The target is a bulb-type lectin domain-containing protein from Kitasatospora.

Target sequence: MMNKTIRGAAKAAVAVTAAAAAVLGATGSASATSSQGIIPGQSLNVGDSIVSPSGVYQLILQSDGNLVEYRGSGSGRTVCWATGTNGSAAHHASYQSDGNFVLYTQYGTALWSSNSAGTAAISVVIANDGVVLVGQKRITGAC

Starting minibinder sequence: SLLQFLQAVLKLYKSMLKLLESLFEAVFKKYNKLMDKVKANGGKASKATQQRLDQYHNAMLAISLAYKTVFDEAEEQEADIKAQKEADAAAAQ

Structure prediction before any mutation:
């Protein structure tokens, strides 16, 4: 119990320190990439993806209309999770200021949502254990 | 006591979550303000402005990932506190 709690606290402290360093680096010449997530008001268009910080996990809106999380790359990759919207007219997935992450047609018909409306709108990211987060909501399990 | 230690660590996690929320809000405000200027300029951003937008965006994503880490630890800590309360109650019988 105590060793587990100390390890957890150390892990949390490292994470907060890394976030603080990223904030401080925003004033310097730090390398930046938008491929690790989306913030409120942004969308994934067909062919767009986000990746986990490790690069192991990817969430991509495919041309077949499916929004899919993969582990790995190339022919050896495996499916972790999908919306199951392949064959649909899915055009983009929008992260909204109301906290919802919604897959839309070109004409604004909702095909799928994360069911996170009313929650704090933070970001859509993939953690290094494969959990996809919409704000604070885990929309997948670990993979 | 072990329970008091576990509860103190949970309070630390909740303070970290509040800090990360405040930090995200501050960076998001700056990002949106800079984006509003770009939109007012016909969607055109200098190289320096685009670098700053990218840096703010990356900072927000880093905060979000840290938030998940701390949130997961807090959830596990709450479960451990519940289990410890049950164990303490059983030992008092």
């Amino acid at each position: 119990m105590m060793n587990k709690t100390i390890r957890g606290a150390a892990k949390a402290a490292v994470a907060v320190t890394a976030a603080a360093a990223a904030v401080l680096g925003a004033t310097g010449s730090a390398s930046a990439t938008s491929s690790q997530g989306i913030i409120p008001g942004q969308s994934l268009n067909v062919g767009d993806s986000i990746v986990s910080p490790s690069g192991v996990y990817q969430l991509i809106l495919q041309s077949d209309g499916n929004l899919v999380e993969y582990r790995g790359s190339g022919s050896g990759r495996t499916v972790c999770w999908a919306t199951g919207t392949n064959g649909s007219a899915a055009h983009h997935a929008s992260y909204q200021s109301d906290g919802n992450f919604v897959l839309y047609t070109q004409y604004g018909t909702a095909l799928w949502s994360s069911n996170s409306a009313g929650t704090a709108a933070i970001s859509v990211v993939i953690a290094n254990d494969g959990v996809v987060l919409v704000g604070q909501k885990r929309i997948t399990g670990a993979c | 006591s072990l329970l008091q230690f576990l509860q103190a660590v949970l309070k630390l996690y909740k303070s970290m979550l509040k800090l990360l929320e405040s930090l995200f809000e501050a960076v998001f405000k700056k990002y949106n303000k800079l984006m509003d200027k770009v939109k007012a300029n016909g969607g055109k951003a200098s190289k320096a402005t685009q670098q700053r937008l990218d840096q703010y965006h990356n900072a927000m994503l880093a905060i979000s990932l840290a938030y998940k880490t701390v949130f997961d630890e807090a959830e596990e800590q709450e479960a451990d506190i519940k289990a410890q309360k049950e164990a303490d109650a059983a030992a008092a019988q």

All structures and binding outcomes described here were computed rather than measured.

## Variant 1: Ser22→Ala, Tyr31→Trp

As a result of Ser22→Ala and Tyr31→Trp in the binder's first helix, predicted affinity was neither gained nor lost. Position 22 made no lasting contact in either form, and tryptophan lay against target Ile39 as tyrosine had, suggesting that either ring could cover this aliphatic side chain. The starting design remained the parent, the best design so far.

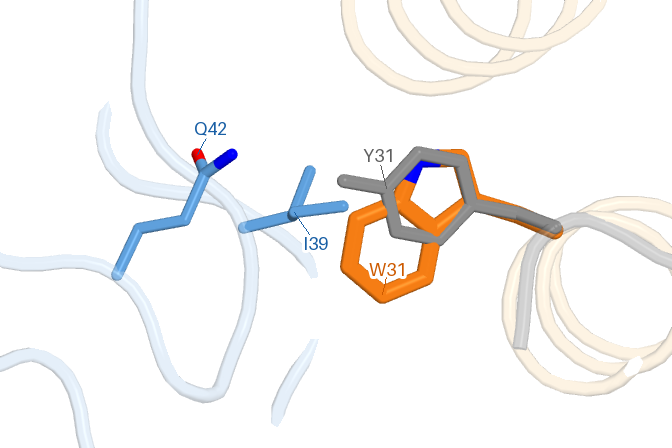
Tyr31→Trp beside target Ile39 and Gln42, with the old side chain gray, the new one orange and target residues blue. In every panel, a dashed line is a polar contact in that particular model; the text follows the consensus of the predictions, so the two can differ.

## Variant 2: Tyr13→Phe, Asp72→Thr

Against the target, Tyr13→Phe with Asp72→Thr made for a worse predicted binder. Phenylalanine still touched target Gly8, Ala9 and Ala12 but lacked the hydroxyl that had hydrogen-bonded to the backbone of the first two. In the binder's second helix, threonine gave up a salt bridge to target Arg138. The binder also shifted, separating its Glu75 from that arginine. Either change could have been responsible, and neither was kept.

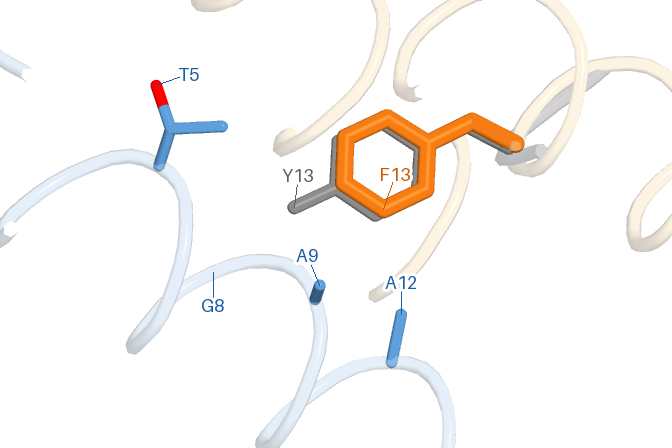
Tyr13→Phe beside target Gly8, Ala9 and Ala12.

## Variant 3: Lys68→His, Gln77→Tyr

Engineered into the parent, Lys68→His and Gln77→Tyr loosened predicted binding. Lysine had laid its chain across target Ala127, Val131 and Leu133 and paired its charge with Asp129. The shorter, largely neutral histidine reached only target Leu133 and Arg138. Tyr77 gained a hydrogen bond to target Thr5, but binder Leu6 and Val9 lost contact with that residue. The pair was dropped.

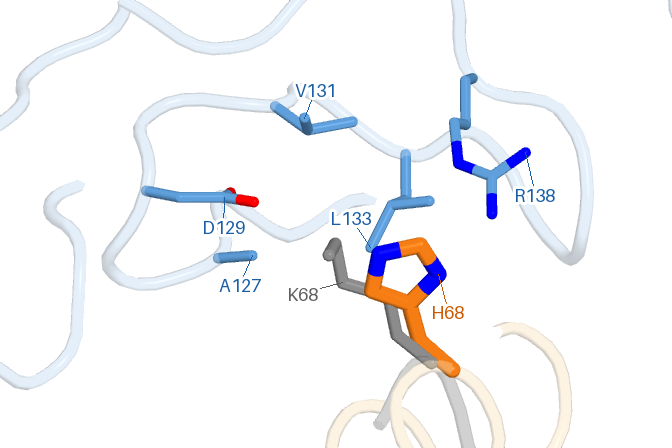
Lys68→His among target Ala127, Asp129, Val131, Leu133 and Arg138.

## Variant 4: Phe28→Ile, Ala66→Val

The variant with Phe28→Ile and Ala66→Val, set against the parent, was predicted to be a weaker binder. Isoleucine retained the contact with target Pro40, while valine extended beyond target Ala15 to Val16 and Ala19. The contacts alone did not explain the decline. Valine may have crowded the target helix, or the proline may have been better served by an aromatic ring.

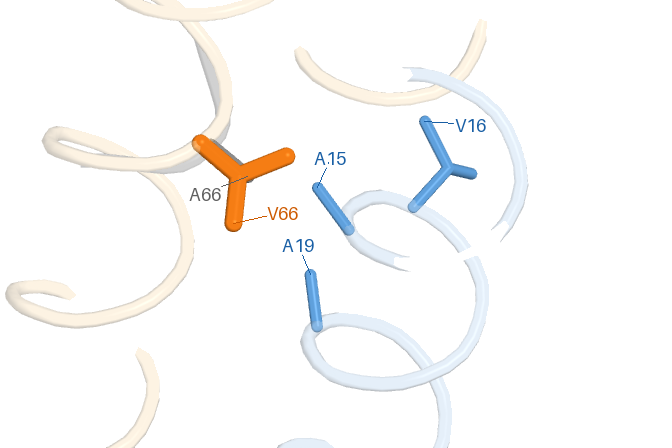
Ala66→Val facing target Ala15, Val16 and Ala19.

## Variant 5: Tyr13→Arg, Asp54→His

As a result of Tyr13→Arg and Asp54→His, much predicted affinity was lost. Arginine hydrogen-bonded to the backbone of target Thr5 but abandoned Gly8, Ala9 and Ala12, and neighboring binder Met16 lost contact with target Ala12 and Ala13. A flexible, charged chain probably suited this surface of small residues less well than a flat ring. His54 also lost the aspartate's contact with target Ala32 and may have contributed.

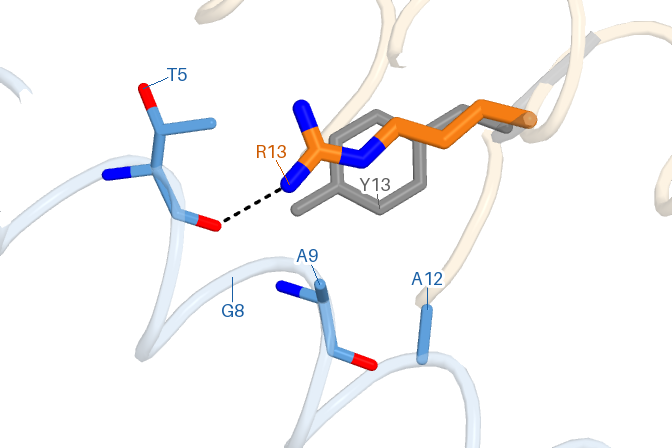
Tyr13→Arg beside target Thr5, Gly8, Ala9 and Ala12.

## Variant 6: Asn58→Thr, Ala66→Met

Asn58→Thr with Ala66→Met made for a worse binder in the prediction. Threonine only grazed target Ala32, where asparagine had rested, and methionine reached past target Ala15 to Ala18 and Ala19. Once again a larger residue at binder position 66 added contacts in a poorer design. This suggested limited room, although neither enlargement was tested alone.

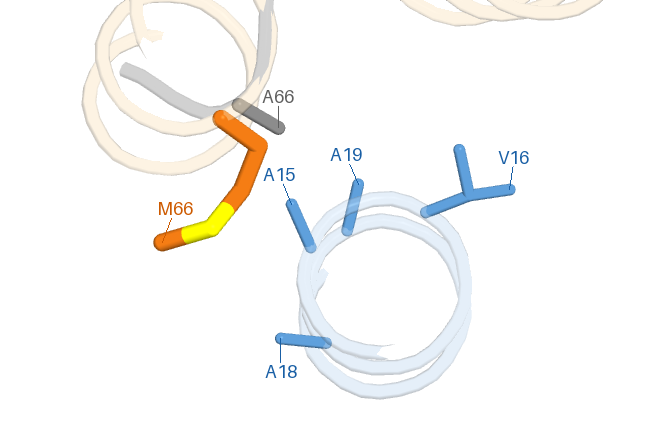
Ala66→Met facing target Ala15, Val16, Ala18 and Ala19.

## Variant 7: Asn58→His, Asp72→Lys

Introduced into the parent, Asn58→His and Asp72→Lys greatly loosened predicted binding. The binder could not be placed reliably, so its new contacts were unknown. In the parent, Asn58 had touched target Ala32 and Asp72 had paired with target Arg138. Repulsion between lysine and that arginine was a plausible cause, though an effect of histidine could not be excluded. The starting design was still the parent.

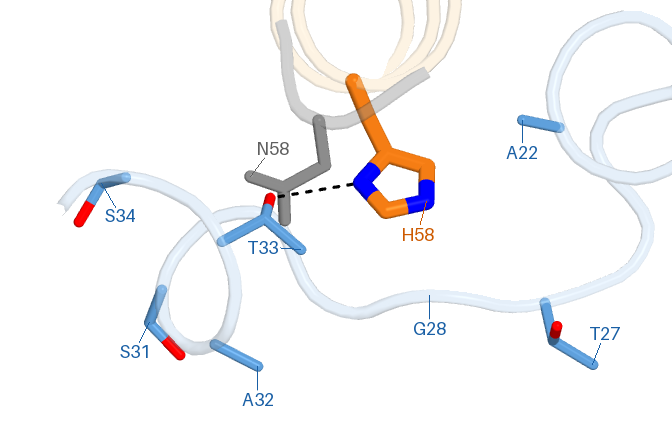
Asn58→His shown with target Ser31, Ala32, Thr33 and Ser34.

## Variant 8: Phe24→Leu, Leu61→Val

Set against the parent, the variant with Phe24→Leu and Leu61→Val was a stronger predicted binder. Leu24 kept the contact with target Ile122. Val61 stayed on target Gly37 and exchanged Gln36 for Val125, a nonpolar partner that may have suited its compact side chain. The gain came even though binder Tyr67 parted from target Gln136 and binder Glu75 from target Arg138. Both changes were carried forward.

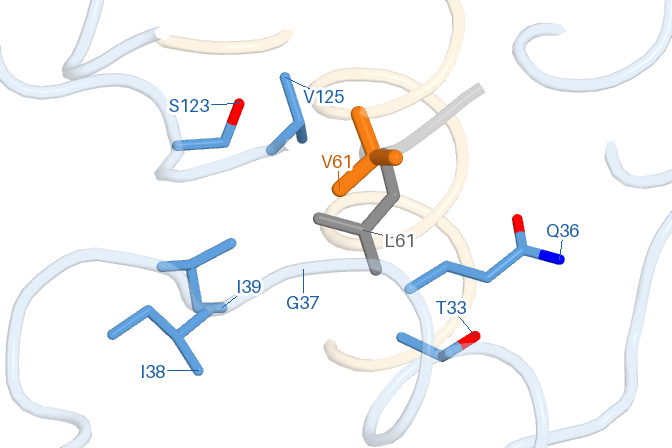
Leu61→Val near target Gln36, Gly37 and Val125.

## Variant 9: Ala66→Ser, Glu76→Asp

With Ala66→Ser and Glu76→Asp, computed affinity was essentially neither gained nor lost. Serine remained against target Ala15 and added a hydrogen bond to its backbone, consistent with a site that accepts small residues. The shorter aspartate no longer lay along target Lys4 but preserved the salt bridge to it. The parent was retained.

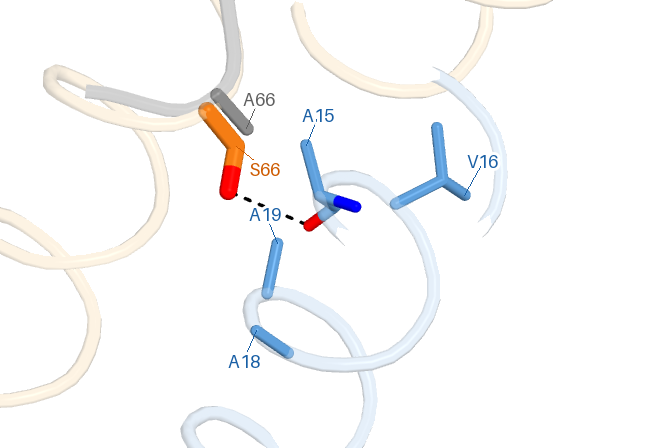
Ala66→Ser facing target Ala15, Val16, Ala18 and Ala19.

## Variant 10: Met16→Val, Ala62→Phe

Against the target, Met16→Val with Ala62→Phe made for a worse predicted binder. Methionine had spanned target Ala12, Ala13 and Val16, whereas valine scarcely reached the last of these. Nearby binder Tyr13 also lost its hold on target Gly8 and Ala12. Phe62 covered target Ala18, Ala19 and Ala22, which alanine had only brushed, but it apparently either failed to compensate or itself held the helices apart.

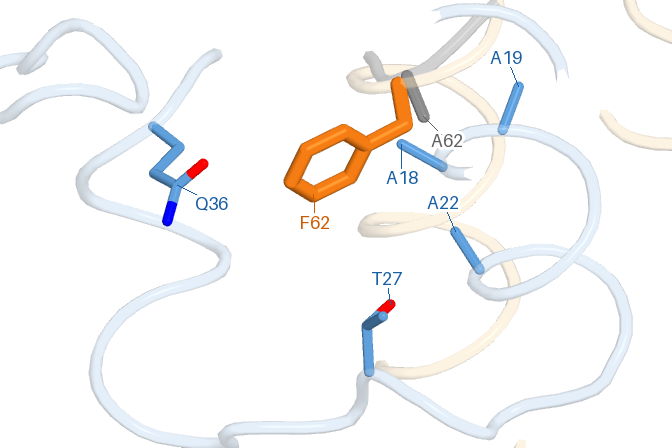
Ala62→Phe beside target Ala18, Ala19 and Ala22.

## Variant 11: Leu20→Ile, Val61→Leu

Built into the parent, Leu20→Ile and Val61→Leu loosened modeled binding. Ile20 met target Val16 as leucine had, and the restored Leu61 regained target Gln36 while keeping Gly37 and Val125. No lost contact explained the result. Read alongside variant 8, it suggested that the smaller valine fitted position 61 better, although the altered branching at position 20 could also have mattered.

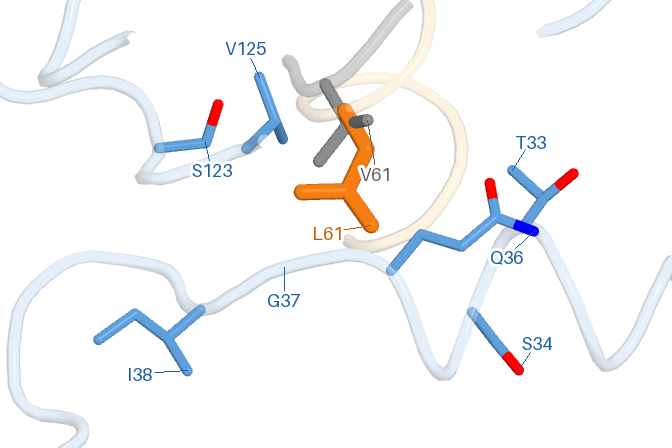
Val61→Leu near target Gln36, Gly37 and Val125.

## Variant 12: Phe5→Ile, Gln77→Glu

The variant with Phe5→Ile and Gln77→Glu was predicted to bind about as well as the parent. Near the start of the binder's first helix, isoleucine kept the hydrophobic contact with target Met2 but lost Thr5. Position 77 only skimmed that threonine, whether neutral or charged. The ring at position 5 thus appeared dispensable, but neither change was adopted.

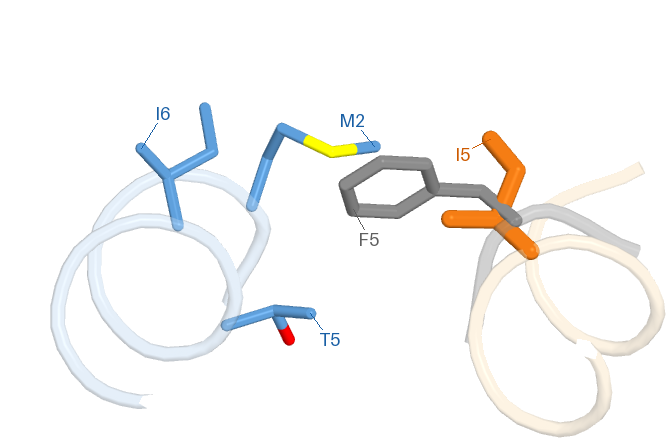
Phe5→Ile beside target Met2, Thr5 and Ile6.

## Variant 13: His57→Phe, Leu65→Phe

As a result of His57→Phe and Leu65→Phe, predicted affinity was lost. Histidine had touched target Ile39 and hydrogen-bonded to the backbone of Gly37. Phenylalanine covered target Gly37, Ile38 and Ile39 but could offer no such bond. Phe65 added target Ile126 to the contacts with Pro53, Val125 and Ala127. An unsatisfied backbone group or excess bulk may have outweighed the broader packing.

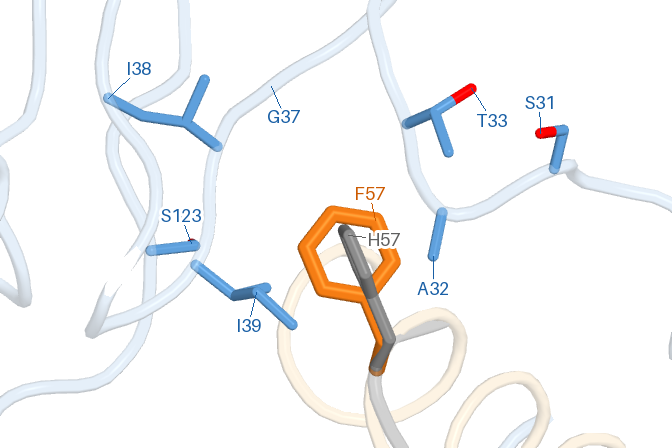
His57→Phe beside target Gly37, Ile38 and Ile39.

## Variant 14: Leu24→Phe, Phe71→Leu

Leu24→Phe with Phe71→Leu made for a far better predicted binder. The restored Phe24 touched target Pro40 as well as Ile122. Leu71 settled against target Arg138, which the ring had hardly reached, and formed a backbone hydrogen bond with it. Binder Ser64 also engaged target Ser123 more closely, and binder Glu21 hydrogen-bonded to target Gln136. Either change may have improved the seating, and both passed into the new parent.

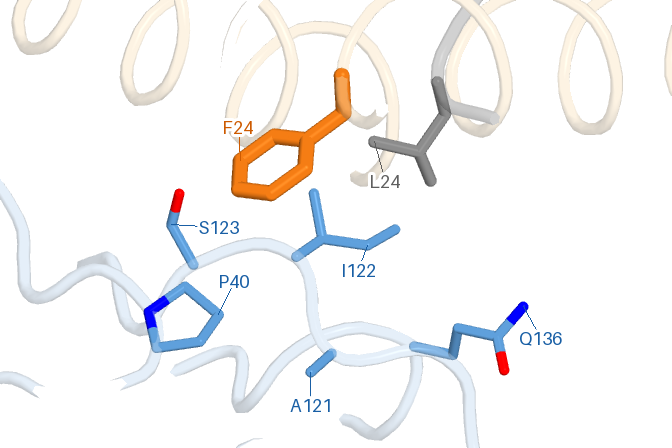
Leu24→Phe near target Pro40, Ile122 and Ser123.

## Variant 15: Gln51→Leu, Asp54→Phe

Engineered into this parent, Gln51→Leu and Asp54→Phe roughly preserved predicted binding. Both original residues, early in the second helix, had made only glancing contact with target Ala30. Leucine found no steady partner, while phenylalanine leaned on target Ser29. Extra hydrophobic surface seemed to offer little at this edge, and the changes were left behind.

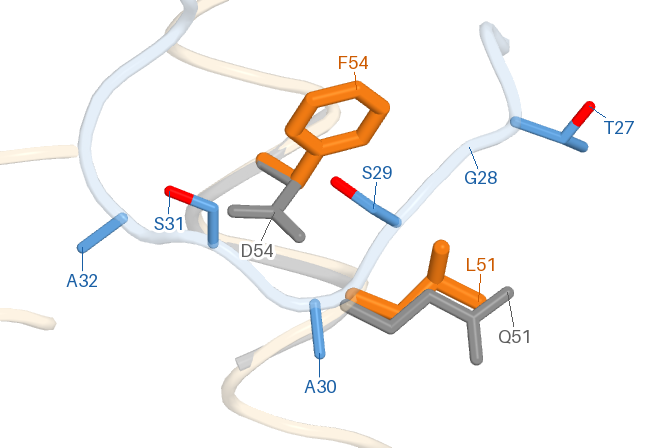
Asp54→Phe and Gln51→Leu near target Ser29 and Ala30.

## Variant 16: Phe5→Leu, Gln77→Glu

Set against the parent, the variant with Phe5→Leu and Gln77→Glu was a roughly equivalent predicted binder. Like isoleucine before it, leucine held target Met2 and released Thr5, which Glu77 still only brushed. Binder Leu71 lost its backbone hydrogen bond to target Arg138, as it also had in variant 15, suggesting that this bond was not essential. The parent stayed unchanged.

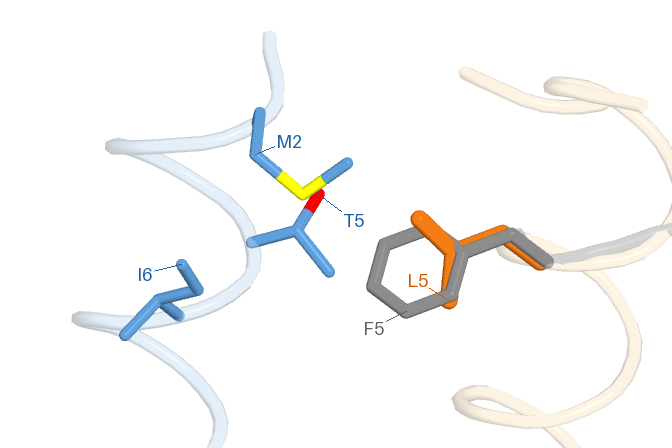
Phe5→Leu beside target Met2, Thr5 and Ile6.

## Variant 17: Glu21→Ile, Glu75→Asp

As a result of Glu21→Ile and Glu75→Asp, predicted affinity was gained. Position 21 traded a hydrogen bond to target Gln136 for nonpolar contact with Ala120, while Asp75 kept the salt bridge to target Arg138 on a shorter chain. The benefit may have come from burying hydrophobic surface, from a less flexible ion pair, or from both. The two changes were kept.

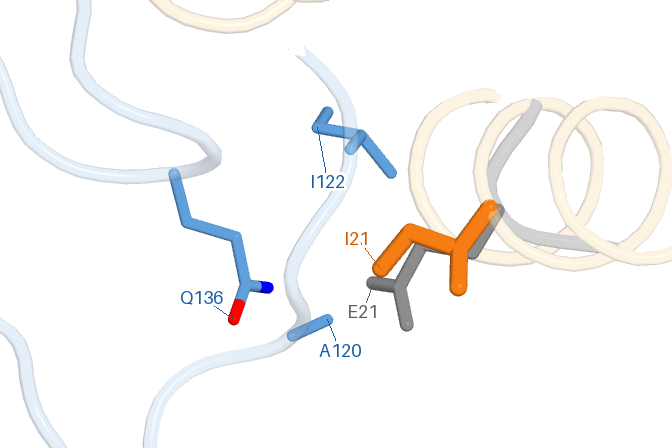
Glu21→Ile near target Ala120, Ile122 and Gln136.

## The design and its interface

Variant 17 was the best design overall and was predicted to bind far better than the start, from which it differed by Glu21→Ile, Leu61→Val, Phe71→Leu and Glu75→Asp.

Final sequence: SLLQFLQAVLKLYKSMLKLLISLFEAVFKKYNKLMDKVKANGGKASKATQQRLDQYHNAMVAISLAYKTVLDEADEQEADIKAQKEADAAAAQ

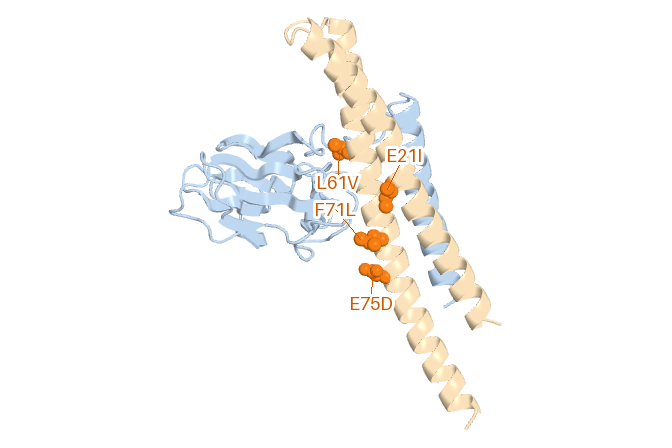
The final complex, with the target pale blue, the binder pale orange and side chains that differ from the start as orange spheres.

Because the changes came in pairs, preferences at single positions remained inferences. Along the target's helical segment, the predictions favored a binder with a hydroxyl-bearing ring at Tyr13, a long nonpolar chain at Met16, and alanine or serine at position 66. Position 5 accepted several hydrophobic residues. Against the target's loops and strands, the favored set was nonpolar Ile21, aromatic Phe24 and Phe28, compact Val61 and hydrogen-bonding His57 and Ser64. Binder Lys68 complemented target Asp129, while binder Leu71, Asp72 and Asp75 gathered around target Arg138.

The predictions disfavored designs that removed or reversed these charges, gave up the hydrogen-bonding groups at positions 13 and 57, or added bulk at 61, 62, 65 or 66. Overall, they favored close fit and matched polar partners over larger side chains that merely touched more of the target.